# Sequence changes in a minibinder against a bacterial nitrogen fixation protein

Target, a nitrogen fixation protein from bacteria: MSKLCPSAQPGMDRAMVLGVVQQDGPSPVVQYLNEQLPATPEILALSAPLKPTEVFRLAATCAEHKCPHFDGADCRLATRVVKMLPTAVDSLPPCAIRKECRWHAQEGEAACRRCPEITTVSYDLSQQTRDVSGLPVMEDPVG

Starting design, an 89-residue minibinder: QPPRVRVYVVPLSRGRLLLVRVDDDFATVLVIENGRVIQRGRDSLRRPEVEFVFRFRDGKVAIVVVVRERGRRVLYVYSNGRLIFVRRV

The structures and binding outcomes described here all come from a structure prediction model; none has been measured in the laboratory.

## The strand 3–4 loop and strand 1

The first variant carries two mutations, G35S and V37I. In the starting design, binder Gly35, in the loop between strands 3 and 4, only grazes the target's Leu37, Pro38 and Thr40, while binder Val37, on strand 4, rests against the target's Glu42. The calculation separates the pair from the starting design hardly at all, so the starting design remains the current lead. Ser35 now sits against Pro38, and Ile37 reaches Ile43 as well as Glu42, but binder Ile32 loses its own contact with Ile43. This gain and loss may roughly cancel.

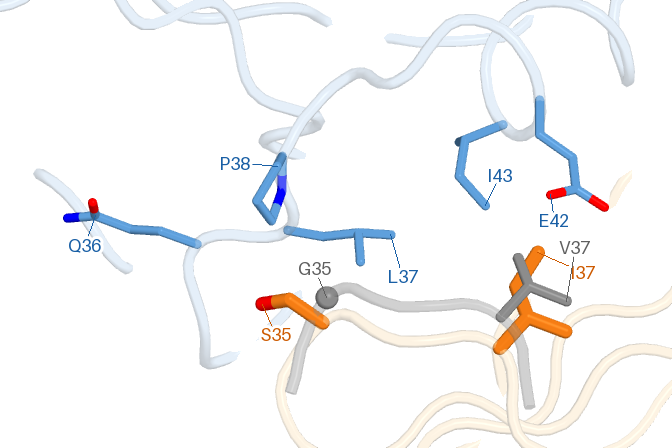
G35S and V37I, with the old side chains in gray, the new ones in orange and the target's residues, among them Pro38, Glu42 and Ile43, in blue. The close-ups each come from a single predicted structure, whose polar contacts are dashed; a bond that most other predictions lack is treated as absent in the text.

V7K changes the middle of strand 1, where binder Val7 nestles among the target's Val20, Val55 and Phe56. The variant is strongly disfavored by the calculation, and the current lead is kept. The model does not settle on a reliable placement for the complex, so there are no new contacts to interpret. A likely reason is that a charged lysine is poorly suited to this greasy pocket.

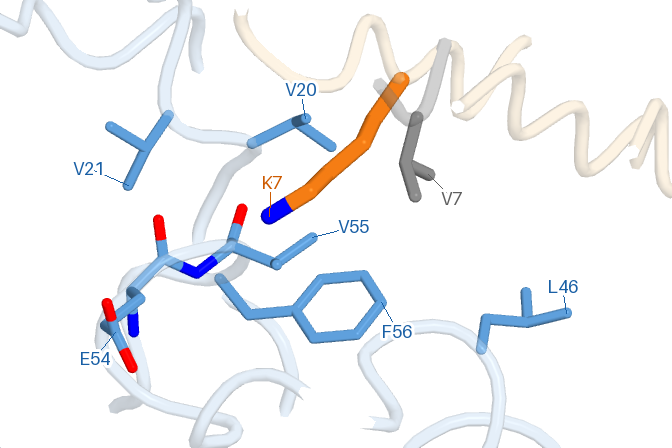
V7K, with the variant laid onto the earlier design's pose, near the target's Val20, Val55 and Phe56.

V9A shortens a side chain further along the same strand. Binder Val9 touches the target's Val20 and Leu33. The variant is predicted to bind better, and with V9A carried forward it becomes the current lead. Ala9 gives up both side-chain contacts, but its backbone now hydrogen-bonds to the target's Gln31; binder Leu17 also loses touch with Glu35. Perhaps the smaller side chain lets the strand sit closer to the target.

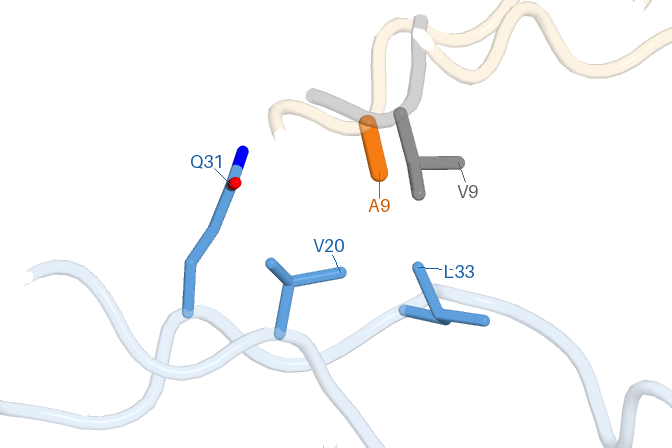
V9A, with the target's Val20, Gln31 and Leu33.

## The strand 2–3 loop, strand 2 and the N-terminal segment

D25Y falls in the loop between strands 2 and 3, where binder Asp25 has no lasting contact with the target. By the score, the variant is level with the current lead, which stays in place. Tyr25 finds no steady partner either, which fits a position outside the interface.

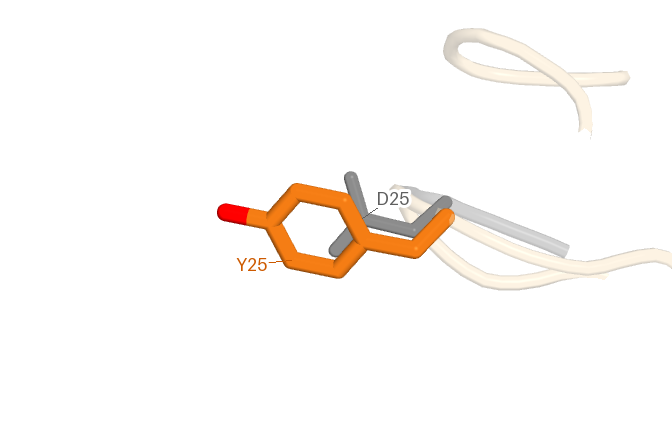
D25Y, where no target residue is close enough to be drawn.

R21L replaces a strand 2 arginine whose side chain hydrogen-bonds to the backbone of the target's Leu46 and Ala48 and also lies along Leu46. The variant is predicted to bind far worse and is not carried forward. The model gives no dependable pose from which to read contacts. Leucine is nonpolar and cannot replace those hydrogen bonds, which may be the cause.

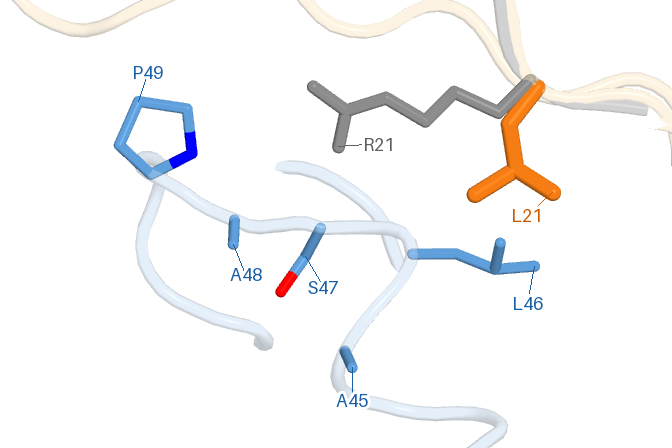
R21L, with the variant laid onto the earlier design's pose, beside the target's Leu46 and Ala48.

V5Y enlarges a residue in the N-terminal loop, where binder Val5 rests on the target's Leu50. Despite its small starting footprint, the change is heavily disfavored by the calculation, and the current lead stands. Tyr5 is well connected: it hydrogen-bonds to Gln23 and to the backbone of Glu54, and lies against Gln23, Leu50 and Val55. Binder Thr28 also gains Leu46. Around it, however, binder Pro3 loses Pro49, Arg6 loses Gln23 and Val7 loses Phe56. The bulky ring may disturb its neighbors more than its own contacts repay.

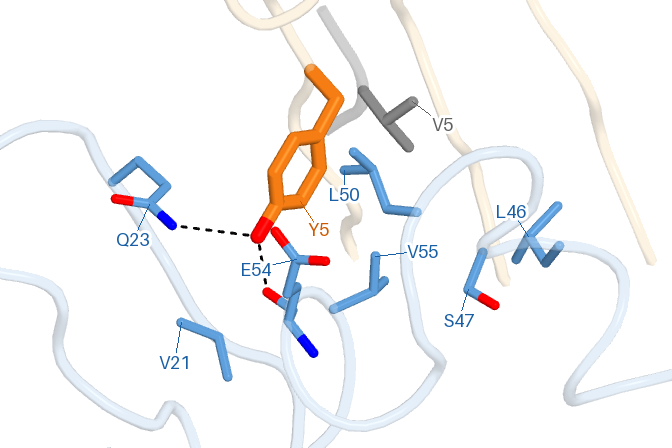
V5Y, with the target's Gln23, Leu50, Glu54 and Val55 among the residues drawn.

R21E returns to strand 2 and reverses the charge of the arginine that bonds to the backbone of the target's Leu46 and Ala48. The variant is far inferior by the score and is set aside. Again no trustworthy pose emerges. Glutamate is shorter than arginine and oppositely charged, so it probably cannot take over the same role.

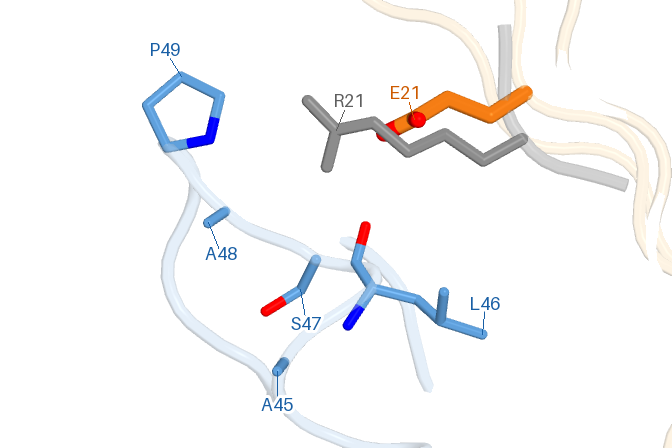
R21E, beside the target's Leu46 and Ala48.

## Strand 2 beside the target's Leu33 and Glu35

The next variant combines L17F with V86R. In the current lead, binder Leu17, on strand 2, lies against the target's Leu33, while Val86, on strand 8, has no settled contact. Together the mutations are predicted to bind worse, and neither is kept. Phe17 touches Glu35 as well as Leu33, the backbone of binder Gly15 hydrogen-bonds to Glu35, and binder Leu19 reaches Ile43. Binder Ile32 loses Leu37, and Arg86 remains without a partner. The contacts do not clearly explain the result, nor show which mutation is responsible.

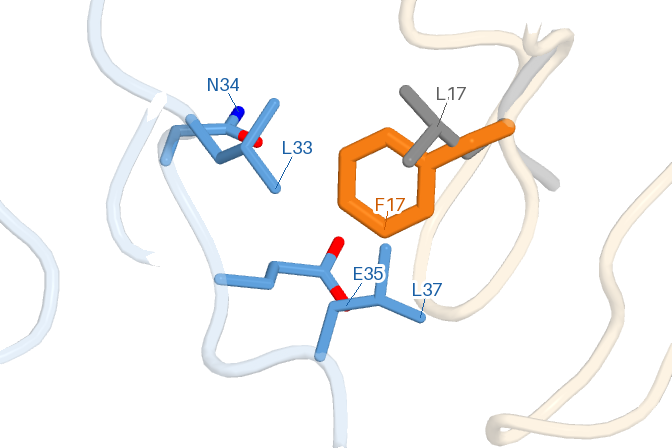
L17F, with the target's Leu33 and Glu35 among the residues drawn.

P3I and L17W come as another pair. Binder Pro3, in the N-terminal loop, rests on the target's Pro49 and Leu50; Leu17 again faces Leu33. This variant, too, is disfavored by the calculation, leaving the current lead unchanged. Trp17 keeps Leu33 and both touches and hydrogen-bonds to Glu35, Gly15's backbone bonds to Glu35, and Leu19 gains Ile43. Yet Ile3 has no steady contact, Arg6 leaves Gln23, and Ala9 loses its backbone hydrogen bond to Gln31. These losses may outweigh the gains, though the two mutations cannot be separated.

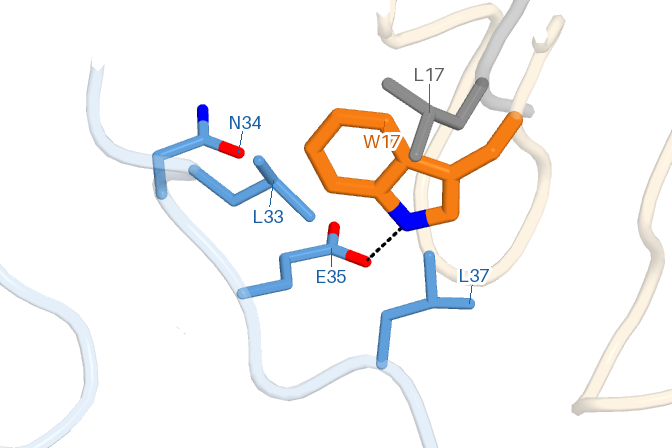
L17W, with the target's Leu33 and Glu35 among the residues drawn.

L19M is a conservative change on strand 2, where binder Leu19 sits against the target's Leu46. The score barely distinguishes the variant from the current lead, which is retained. Met19 still covers Leu46 and also reaches Phe56. Both side chains are nonpolar and similar in size, a plausible reason for the tolerance.

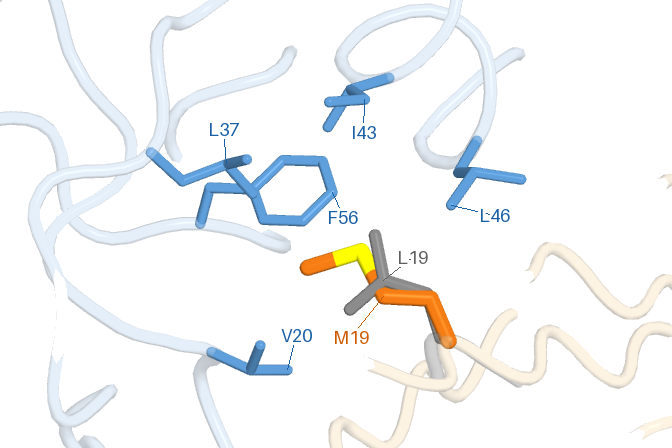
L19M, with the target's Leu46 and Phe56 among the residues drawn.

## Strands 3 and 4

L30N places a polar side chain on strand 3, where binder Leu30 lies against the target's Leu46. The variant is predicted to bind worse and is dropped. Asn30 has only slight contact with Leu46, and binder Ile32 loses Leu37. A polar amide is probably a poor match for the leucine it faces.

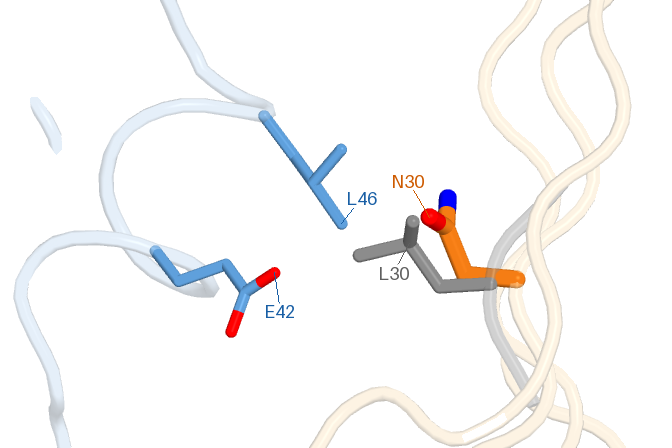
L30N, with the target's Glu42 and Leu46.

I38V trims a strand 4 residue that has no lasting contact with the target. The outcome is essentially unchanged, and the current lead remains. Val38 makes no steady contact either, although binder Ile32 again loses Leu37. That loss therefore need not be costly by itself.

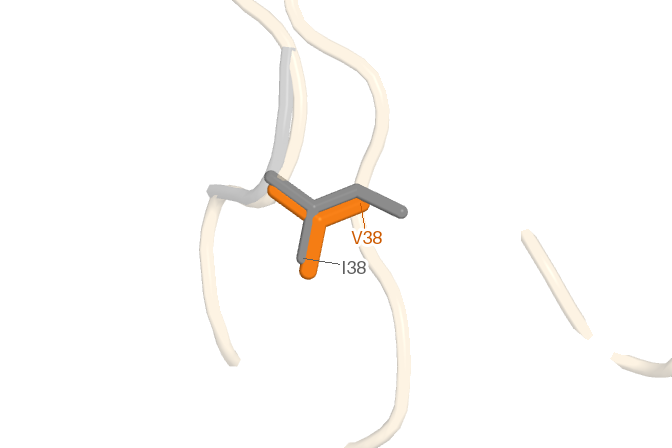
I38V, where no target residue is close enough to be drawn.

## Strand 1, strand 2 and the facing part of strand 3

P11D and L17F are made together. Binder Pro11, near the end of strand 1, just brushes the target's Asn34, and Leu17 lies against Leu33. The pair scores about level with the current lead, so neither is carried forward. Asp11 hydrogen-bonds to Asn34, Phe17 touches both Leu33 and Glu35, and Leu19 gains Ile43. The added contacts bring no clear predicted benefit, and nothing in the modelled interface shows why.

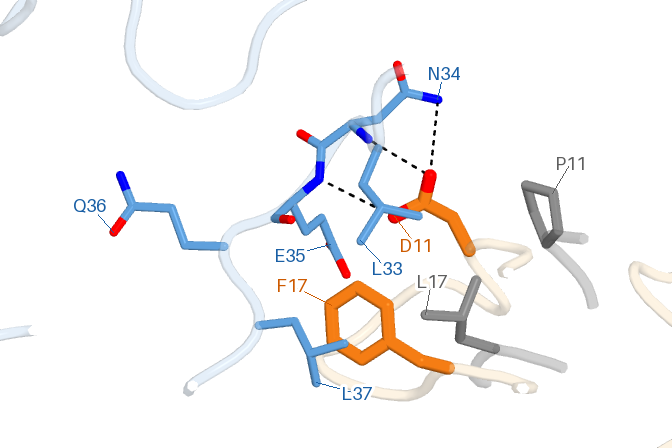
L17F and P11D, with the target's Leu33, Asn34 and Glu35 among the residues drawn.

P2V and R21E are also paired. Binder Pro2, in the N-terminal loop, has no settled contact, while Arg21 holds the backbone of the target's Leu46 and Ala48. The variant is far inferior by the score, and the current lead stays. Val2 gains no steady contact. Glu21 still lies against Leu46 but without the hydrogen bonds, even as Val5 gains Ser47 and Val55 and Thr28 gains Leu46. The missing bonds may matter most, in keeping with the similar outcome for R21E alone.

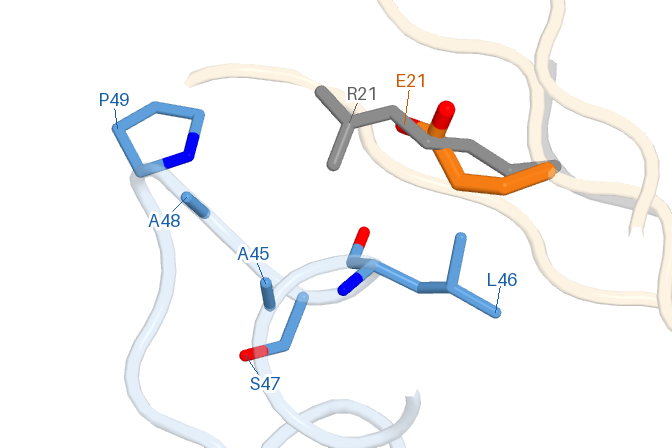
R21E, beside the target's Leu46 and Ala48.

R21F puts an aromatic ring at the same position, in place of the arginine's hydrogen bonds and its contact with Leu46. This variant is predicted to bind much worse and is not kept. Phe21 lies against Leu46 and Phe56, and Val5 gains Val55, but Val7 loses Phe56, Leu19 loses Leu46 and Ile32 loses Ile43. Added nonpolar contact apparently does not compensate for the lost polar ones.

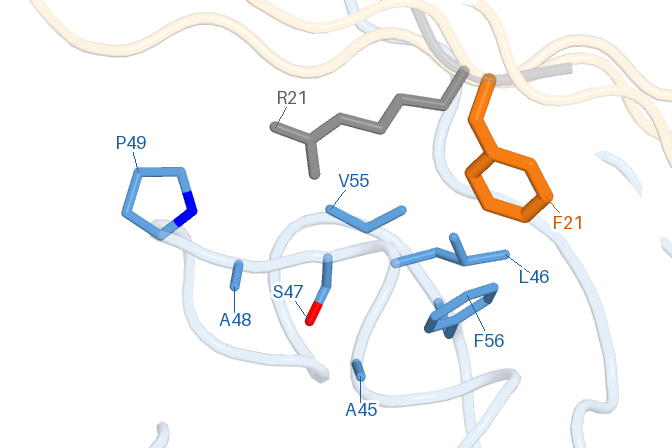
R21F, with the target's Leu46, Ala48 and Phe56 among the residues drawn.

I32F enlarges a strand 3 residue that sits between the target's Leu37 and Ile43. The calculation strongly disfavors it, and Ile32 is retained. Phe32 touches the same target residues as before, so the contacts do not explain the drop. Crowding by the larger ring is one possibility.

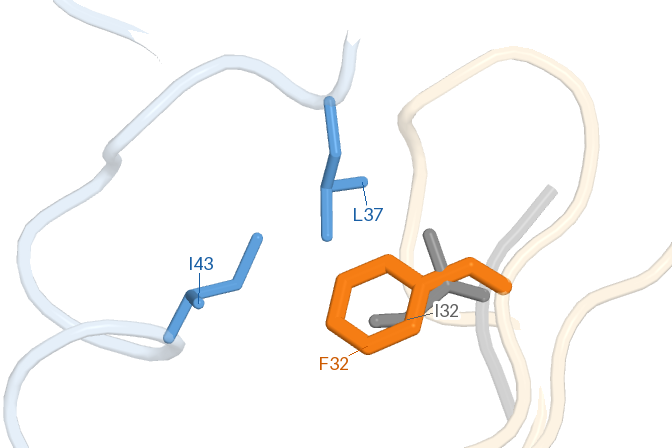
I32F, with the target's Leu37 and Ile43.

## The loops flanking strand 4, and strand 2

G35S appears again, now with P48D. Binder Gly35 lightly touches the target's Leu37, Pro38, Thr40 and Ile43; Pro48, in the loop beyond strand 4, has no steady contact. The variant is predicted to bind far better, and both mutations are carried into the new current lead. Ser35 rests on Pro38, while Asp48 still has no partner. Elsewhere, Leu19 gains Ile43, Thr28 gains Leu46 and Leu30 gains Glu42. An indirect effect on the binder's shape is possible, but neither mutation can be given the credit.

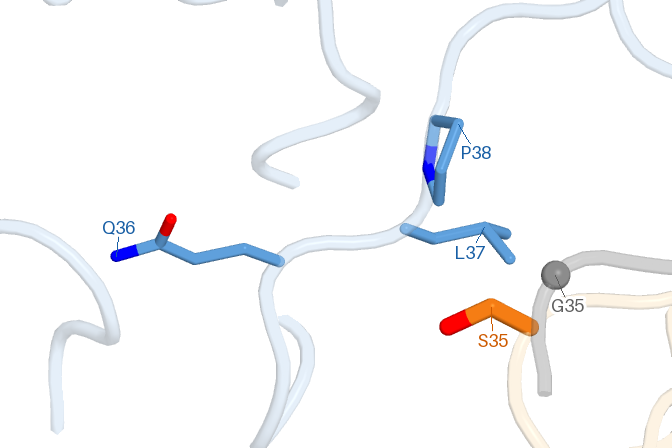
G35S, with the target's Gln36, Leu37 and Pro38.

V37N alters strand 4, where binder Val37 lies against the target's Glu42. Its predicted outcome is about the same as the current lead's, and Val37 is kept. Asn37 has no steady contact, while Val7 gains Leu46. The lost contact with Glu42 seems to contribute little.

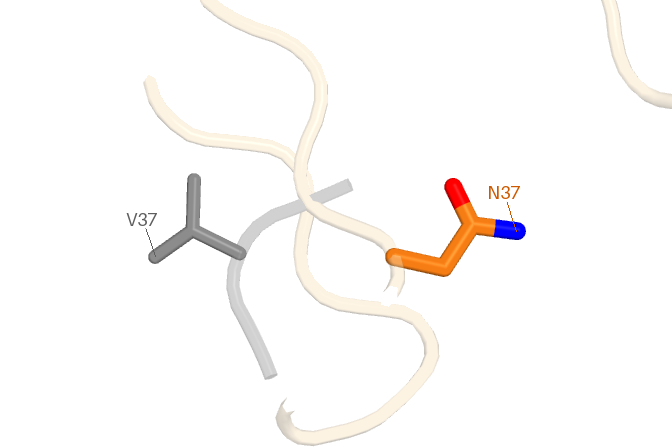
V37N, with the old binder laid onto the new pose and no target residue close enough to be drawn.

R21Y gives strand 2 a side chain that is both aromatic and polar, replacing the arginine bonded to the backbone of Leu46 and Ala48. The variant is nevertheless far inferior by the score, and Arg21 stays. Tyr21 lies against Leu46 and keeps a hydrogen bond to the backbone of Ala48, but not the one to Leu46. Arg6 gains a salt bridge with the target's Asp24, while Pro3 loses Pro49, Val7 loses Phe56 and Leu19 loses Ile43. Partial replacement of the arginine's bonding appears insufficient.

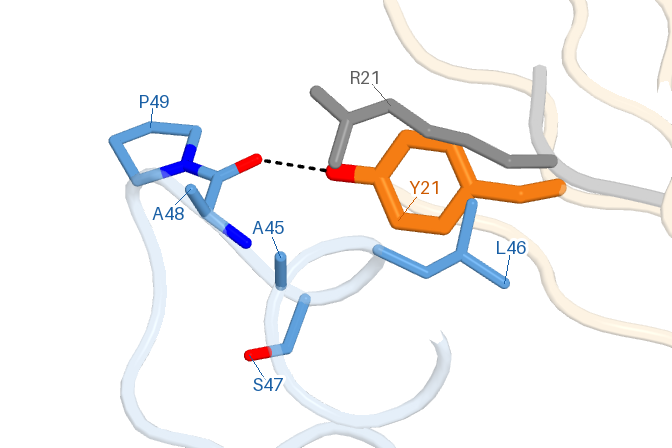
R21Y, beside the target's Leu46 and Ala48.

## The final complex

The best design overall is the current lead carrying V9A, G35S and P48D, which is predicted to bind far better than the starting design.

Final design: QPPRVRVYAVPLSRGRLLLVRVDDDFATVLVIENSRVIQRGRDSLRRDEVEFVFRFRDGKVAIVVVVRERGRRVLYVYSNGRLIFVRRV

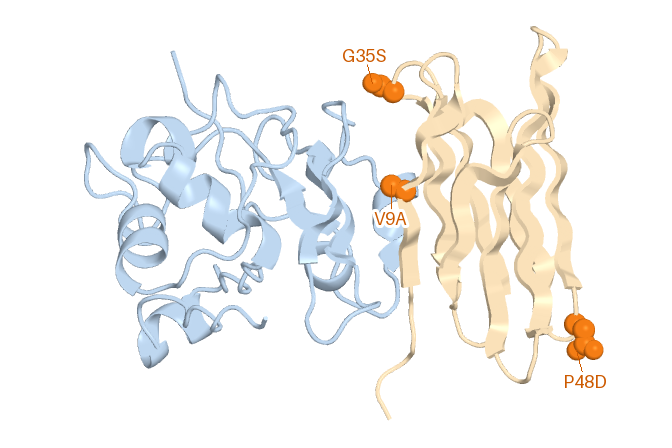
The whole final complex, with the target in pale blue, the binder in pale orange and the side chains that differ from the start as orange spheres.

## What this target wants from a binder

The predictions favor a nonpolar binder face against the target's Leu37, Ile43, Leu46, Val55 and Phe56. Val7, Leu30 and Ile32 carry much of it: lysine at 7 and asparagine at 30 are disfavored, as is the larger phenylalanine at 32. Position 19 accepts either leucine or methionine.

Arg21 is the most consistently supported choice. Leucine, glutamate, phenylalanine and tyrosine all fare far worse there, and none is seen to keep the arginine's hydrogen bonds to the backbone of both Leu46 and Ala48. Lysine is untested.

Along strand 1, a small residue at 9 is favored, with its backbone bonded to Gln31. At 5, compact valine is preferred to tyrosine. Larger aromatics at 17 reach Glu35 without a predicted gain, but they were only tested alongside other mutations. Position 37 is permissive.

Serine at 35 and aspartate at 48 are favored together; their separate contributions remain unknown. The final model also pairs binder Arg40 with Glu42 and Arg87 with Asp24, so positive charge near these acidic residues is reasonable, though no variant tests it. Above all, the predictions caution against counting contacts: several variants gain them and still score worse.